# Shaping a nanobody against a VOC family protein

The target, a VOC family protein from an Actinomycetota bacterium: MIGRLDEVVIDCHDAGRLAEFWLGVLGGHVVRQSHEWVALYPPHGITVSFQVVPEPKSVKNRVHLDVDVDDLEDAIEATERLGATRIGEIRWDELGGFQVMADPEGNEFCLILGATPVA

The starting nanobody: QVQLQESGGGLVQAGGSLRLSCVASGREFIDAIVVWFRQAPGKERKFVAAIHNKSTSYAESVKGRFTISRDNAKNTVHLQMNSLKPEDTAVYYCHSIDKGGRLGYWGKGTQVTVSS

In silico complex, binder last:
């Protein structure tokens, strides 16, 4: 073991707007360190920070967040009201259900309802 | 040890109705996500309906015809199937998933055959 996971950093165009969206999804509180860097501290889980970069998103992300929810339909509607868009339909498999979403800057994430492996 | 048992399958004429039941033993369904899947011969297993608490979800092909419900007093989940079509012919499987917990459990399945 070299170290422990500290946070996820999302490169973006508008750190304030994207932090506001993710605050609505995850809860907790936001600390603005500059207009180029905003940290979100959820009540549970890892810190998510937003860093302004000049490059736009051009392809599908190869990393995405999974957001565990209590009700898929309610979560889809609530995140859409915050500025997300749905991608495709709800899918169900042996692990449960999920809906692929895009945040206001087009980053893919999943709303999930299902089992969590027990360590 | 958790065991799931489906019942209520059978042969029915098109336009008819069946009510499937899934009963769990060894634990309660109260916080479980319960999903009905079906598998026609030579086909992949496909989603039919899901229930968690009061929230329900349906495959497009069954919306308006099928209703999933839960009876916590009897530790049972039902699938009411109305206006049945030959394309609904399949083995129907009950699948139980503990939210935030262990991987799911499968029943042995119950055959539904809809004649034209």
């Amino acid at each position: 073991m070299i170290g422990r996971l500290d946070e996820v950093v999302i490169d973006c165009h508008d750190a304030g707007r994207l932090a506001e969206f993710w605050l609505g999804v995850l809860g907790g509180h936001v600390v603005r360190q500059s207009h180029e860097w905003v940290a979100l501290y959820p009540p549970h889980g890892i810190t998510v920070s937003f860093q302004v970069v000049p490059e736009p998103k051009s392809v599908k992300n190869r990393v995405h967040l999974d957001v565990d929810v209590d009700d898929l339909e309610d979560a889809i509607e609530a995140t859409e009201r915050l500025g997300a868009t749905r991608i495709g339909e709800i899918r169900w498999d042996e692990l449960g259900g999920f809906q692929v979403m895009a945040d206001p800057e087009g980053n893919e994430f999943c709303l999930i309802l299902g089992a969590t492996p027990v360590a | 040890q958790v065991q799931l048992q489906e019942s209520g399958g059978g042969l029915v004429q098109a336009g008819g109705s069946l009510r499937l039941s899934c009963v769990a033993s060894g634990r309660e369904f109260i916080d479980a996500i319960v999903v009905w899947f079906r598998q026609a011969p030579g086909k992949e297993r496909k989603f039919v309906a899901a229930i968690h608490n009061k929230s329900t979800s349906y495959a497009e092909s069954v919306k308006g015809r099928f209703t999933i419900s839960r009876d916590n007093a009897k530790n049972t989940v039902h699938l009411q199937m109305n206006s049945l079509k030959p394309e609904d012919t399949a083995v129907y499987y009950c699948h139980s998933i503990d939210k935030g917990g262990r991987l799911g459990y499968w029943g042995k399945g119950t055959q539904v055959t809809v004649s034209s």

The site spans three stretches of the target: the acidic run from D68 to E73, the segment from W92 to G96, and the tail from L113 to V118. Numbering is sequential along each chain, with no antibody scheme, and from here on residues are the nanobody's unless marked as the target's. Every structure and binding outcome here is predicted, not measured. Each round mutates the template, the best design so far.

## The three CDR loops

Problem 1: In CDR3, G100 forms a backbone hydrogen bond with target G114. What does G100->R do?

Solution: It scores below the template, with no reliable bound pose. This turn may need glycine's small size or flexibility.

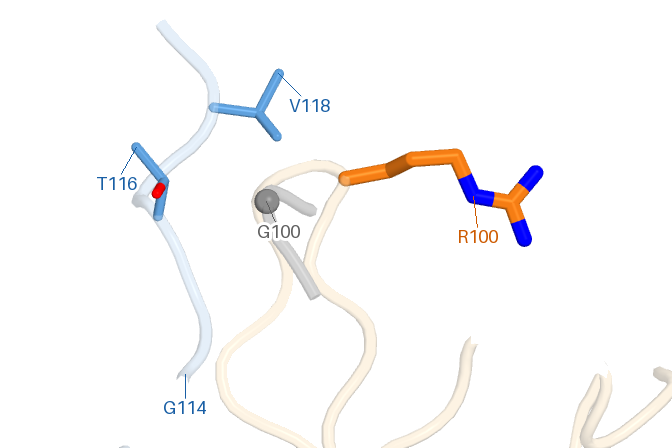
G100->R overlaid on the earlier pose, with the old side chain gray, the new one orange, and target G114, T116 and V118 blue. These views use one predicted model apiece and draw its polar contacts as dashes; the discussion ignores those that don't recur across predictions.

Problem 2: In CDR2, H52 hydrogen-bonds to the backbone of target D70 and rests against target L113. How does H52->V fare?

Solution: The predicted effect is negative, and the nanobody's placement becomes uncertain. Valine is probably too short to cover the surface the ring did.

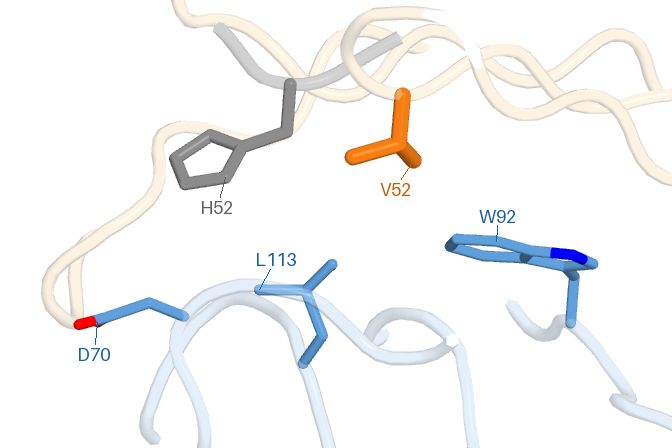
H52->V with target D70, W92 and L113.

Problem 3: What about H52->Y, at the same spot beside target D70 and L113?

Solution: This is predicted to improve binding and becomes the template. Y52 gives up the hydrogen bond but lies against both residues, while S55 settles against target D71. A broad ring seems to matter more than that bond.

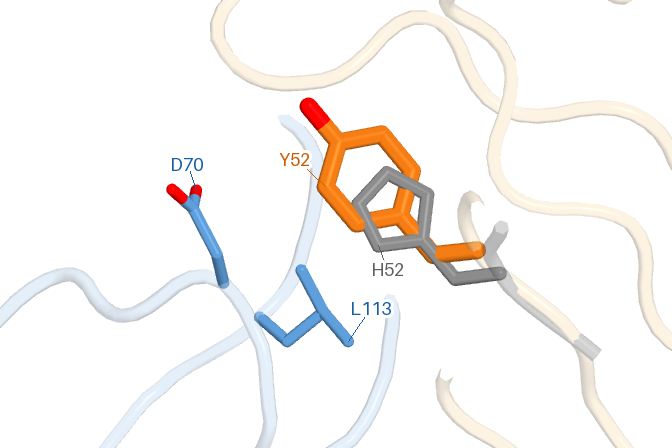
H52->Y with target D70 and L113.

Problem 4: In CDR1, I33 nestles against target W92, L113 and G114. What follows from I33->S?

Solution: It is computed to be strongly unfavorable, and no convincing pose emerges. Small, polar serine likely leaves a gap between the hydrophobic side chains.

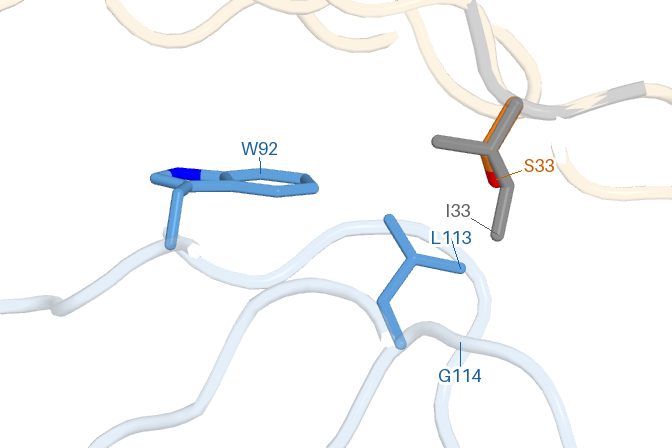
I33->S overlaid on the earlier pose, with target W92, L113 and G114.

Problem 5: I33 and Y52 share target L113, and Y52 also meets target D70. How does I33->S + Y52->D compare?

Solution: The pair scores far below the template, again without a reliable pose. Aspartate may repel target D70, but I33->S alone already carries a large penalty, so the second mutation's share is unknown.

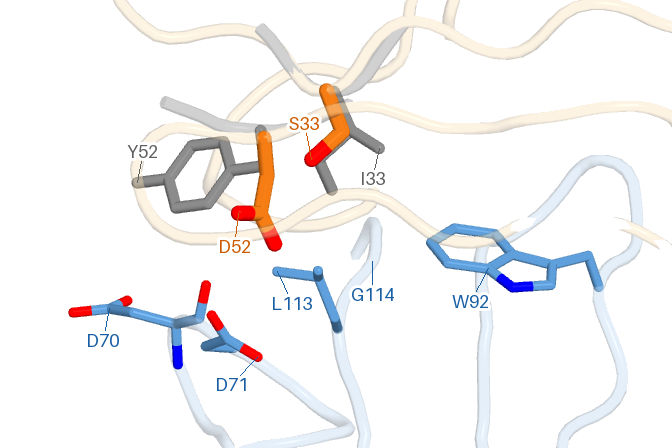
I33->S + Y52->D overlaid on the earlier pose, with target D70, D71, W92, L113 and G114.

## The acidic run and nearby CDR3 positions

Problem 6: S55 hydrogen-bonds to target D71, while K99 forms salt bridges with target D68 and D70 and leans on target L113. What does S55->N + K99->L do?

Solution: It is predicted to impair binding severely, leaving the complex poorly defined. Losing the positive charge is a plausible cause, though neither mutation is tested alone.

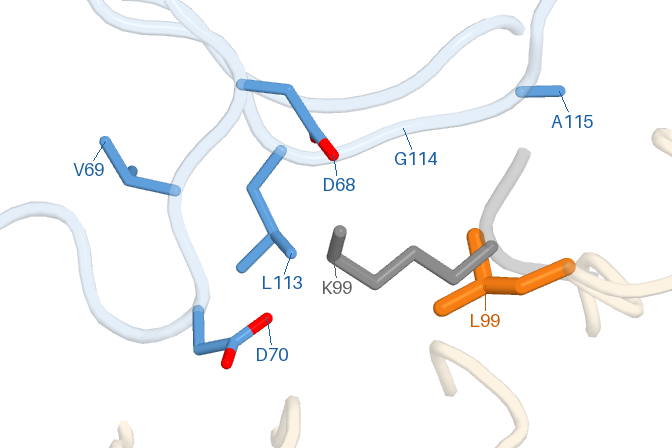
K99->L overlaid on the earlier pose, with target D68, D70 and L113.

Problem 7: K99->Q puts a neutral, polar side chain where lysine meets target D68 and D70. What is the effect?

Solution: The predicted effect is strongly negative. Q99 only grazes target L113, G114 and A115, and Y52 loses contact with target D70. Polarity without charge appears insufficient for these aspartates.

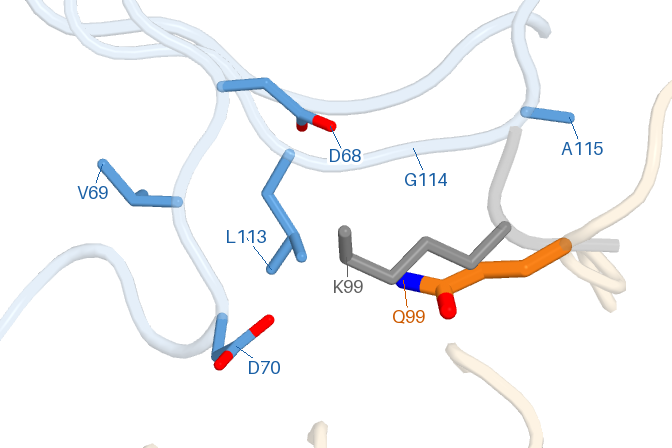
K99->Q with target D68, D70, L113, G114 and A115.

Problem 8: R102 in CDR3 just brushes target V118. How does R102->I fare?

Solution: It scores about level, so the template stays. I102 makes no lasting contact, suggesting that this position contributes little.

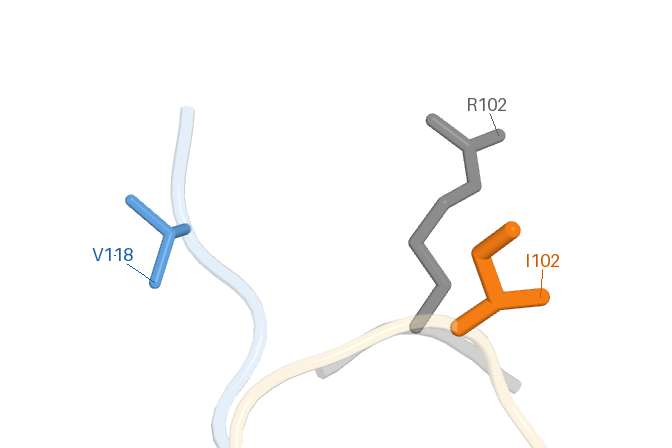
R102->I with target V118.

Problem 9: D98 in CDR3 makes only glancing contact with target G114 and A115. What happens with D98->Y?

Solution: The mutation is computed to be unfavorable. Y98 skims target A115, while I33, Y52 and S55 lose their packing against target G114, D70 and D71, respectively. E60 also ends up near the like-charged target E89. The bulky ring, or the lost charge, may shift how the nanobody sits.

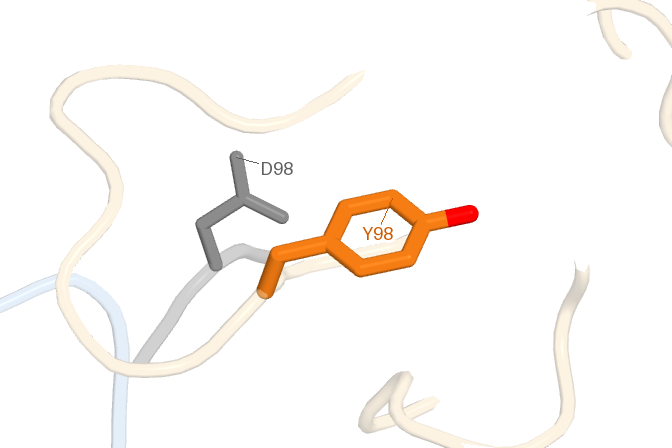
D98->Y, with no target residue near enough to draw.

## Around the target's tryptophan and tail

Problem 10: S57 in CDR2 touches and hydrogen-bonds to target W92. What does S57->Y bring?

Solution: It scores above the template and is carried forward. Y57 hydrogen-bonds to the backbone of target L72 and lies against target L72, E73, W92 and L113. Elsewhere, F37 gains contact with target W92 and W106 with target E94, while S55 loses its packing on target D71. The ring probably fills space that serine leaves open.

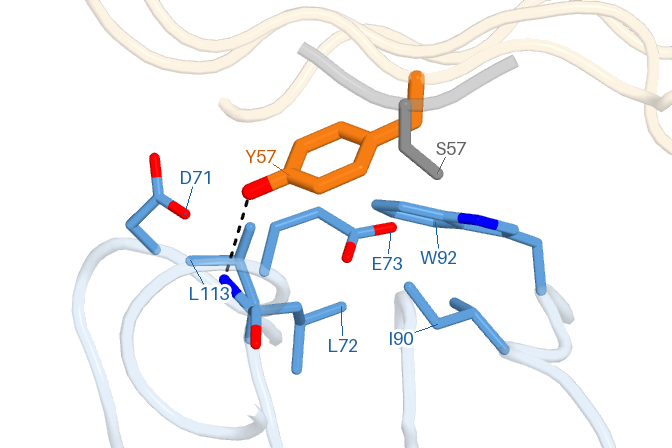
S57->Y with target L72, E73, W92 and L113.

Problem 11: G100 still pairs its backbone with that of target G114. How does G100->P compare?

Solution: Proline is predicted to impair binding. P100 holds no steady contact, and I97 slips off target G114. Together with the arginine result, this suggests a loop shape that suits glycine.

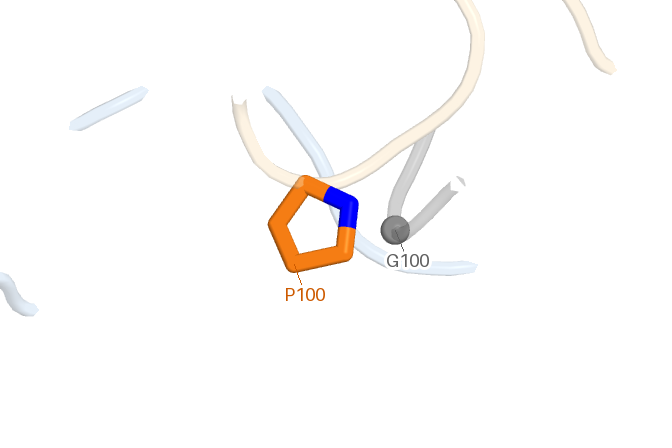
G100->P with the old nanobody overlaid on the new pose, and no target residue near enough to draw.

Problem 12: At the base of CDR3, H95 touches target E94 and hydrogen-bonds to its backbone. What does H95->Y change?

Solution: The predicted effect is neutral, and H95 stays. Y95 makes the same contacts, although F37 parts from target W92 and I97 from target G114. Either polar ring seems able to do the job.

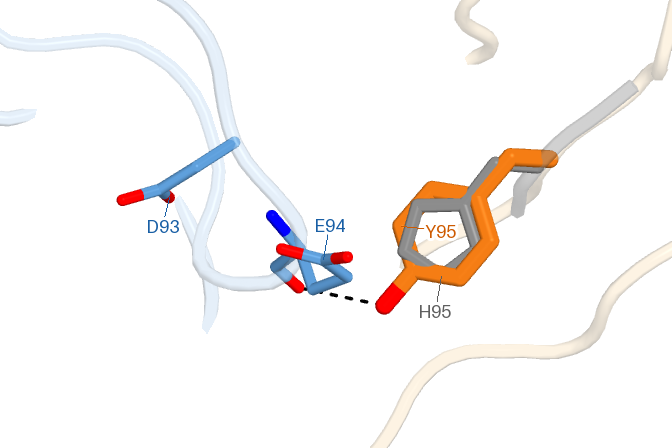
H95->Y with target D93 and E94.

## The aspartate pair

Problem 13: K99 bridges target D68 and D70, and R102 now grazes target A115. What comes of K99->R + R102->G?

Solution: The pair is computed to be favorable and becomes the template. R99 keeps the salt bridges and adds hydrogen bonds to the backbone of target V69 and G114, while G102 skims target V118. G100 loses its backbone bond, and the F37 and W106 contacts from round 10 disappear. Arginine's extra hydrogen-bond donors may explain the gain, but a more flexible loop from G102 could also contribute.

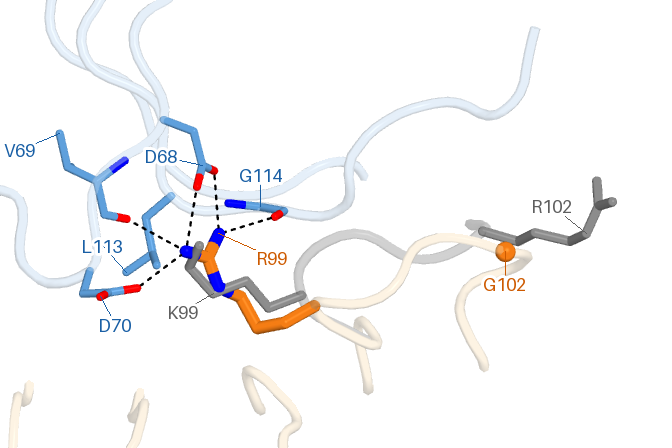
K99->R + R102->G with target D68, V69, D70, L113 and G114.

Problem 14: Y52 covers target D70 and L113, and R99 engages the aspartate pair and nearby backbone. How does the double reversion Y52->H + R99->K fare?

Solution: It scores below the template. Both residues resume their original contacts and W106 regains target E94, but Y57 loses target L113. This fits a preference for Y52 and R99 without separating their effects.

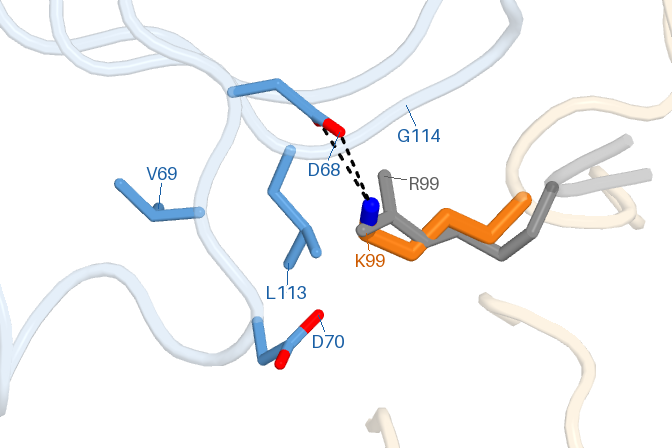
R99->K with target D68, V69, D70, L113 and G114.

## Across the CDRs

Problem 15: E28 in CDR1 has no lasting contact with the target. What does E28->D do?

Solution: The prediction is essentially unchanged, and the template stays. D28 makes no steady contact either, which probably explains the tie.

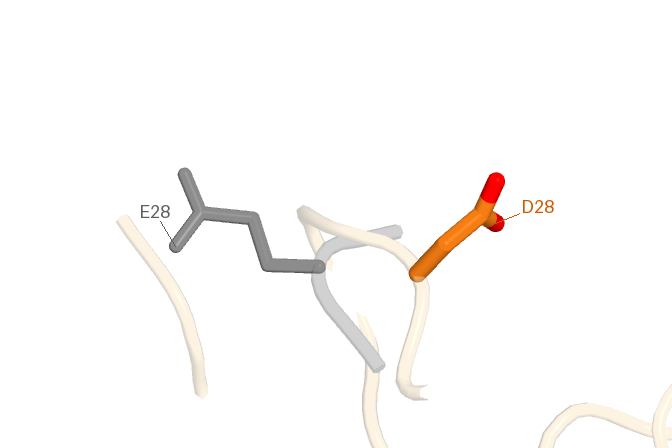
E28->D, with no target residue near enough to draw.

Problem 16: Y57 sits among target L72, E73, W92 and L113, while G101 brushes target A115 and T116. What about Y57->K + G101->R?

Solution: This is predicted to impair binding greatly, and no trustworthy pose remains. Lysine may fail to replace the ring's packing, or arginine may distort CDR3; the pair cannot tell us which.

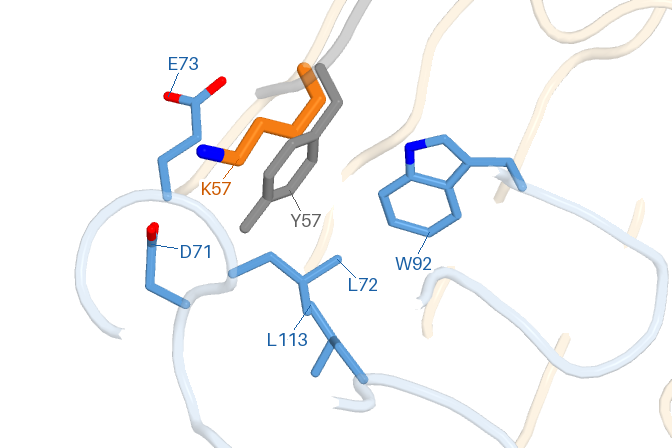
Y57->K with target L72, E73, W92 and L113.

Problem 17: D98 lightly touches target A115. How does D98->E compare?

Solution: It scores on a par with the template and is not kept. E98 makes the same faint contact, so a similar acid appears tolerated where tyrosine is not.

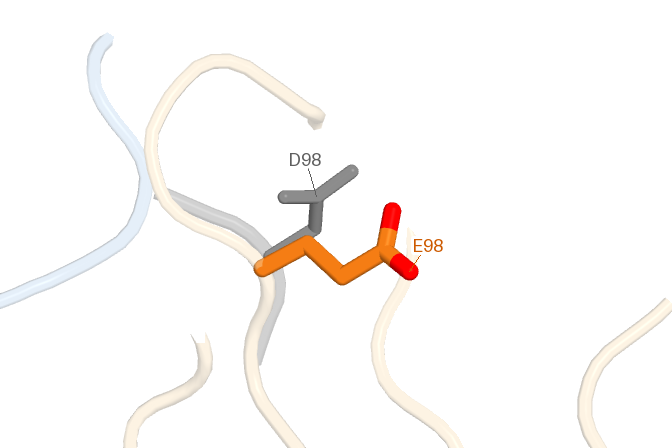
D98->E, with no target residue near enough to draw.

## The whole interface

The best design carries H52->Y + S57->Y + K99->R + R102->G. It scores far above the start, with a confidently predicted interface.

Its sequence: QVQLQESGGGLVQAGGSLRLSCVASGREFIDAIVVWFRQAPGKERKFVAAIYNKSTYYAESVKGRFTISRDNAKNTVHLQMNSLKPEDTAVYYCHSIDRGGGLGYWGKGTQVTVSS

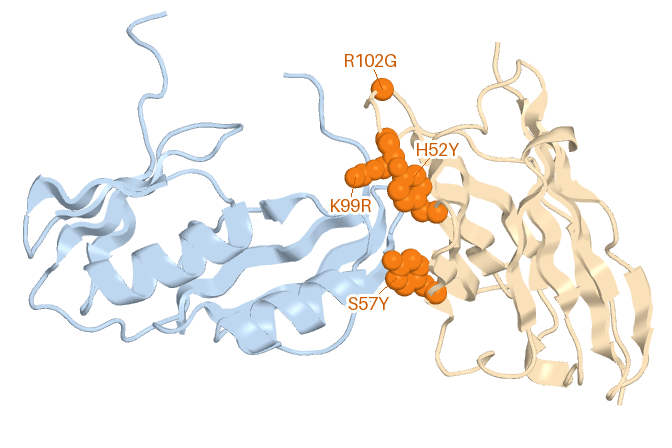
The final complex, with the target pale blue, the nanobody pale orange and the mutated side chains as orange spheres.

The predictions favor hydrophobic cover for target W92 and L113. I33 and Y57 touch both, V35, F47 and A50 surround the tryptophan, and Y52 spans target L113 and D70. They also favor a long, positive side chain at 99 to pair with target D68 and D70, with arginine reaching the target's backbone as well. S55 hydrogen-bonds to target D71, and histidine or tyrosine at 95 to the backbone of target E94.

Positions 28 and 102 tolerate the mutations tried, and 98 accepts either acid. The predictions argue against a small polar residue at 33, a neutral one at 99, a bulky ring at 98, replacing G100, or giving up the aromatic rings at 52 and 57.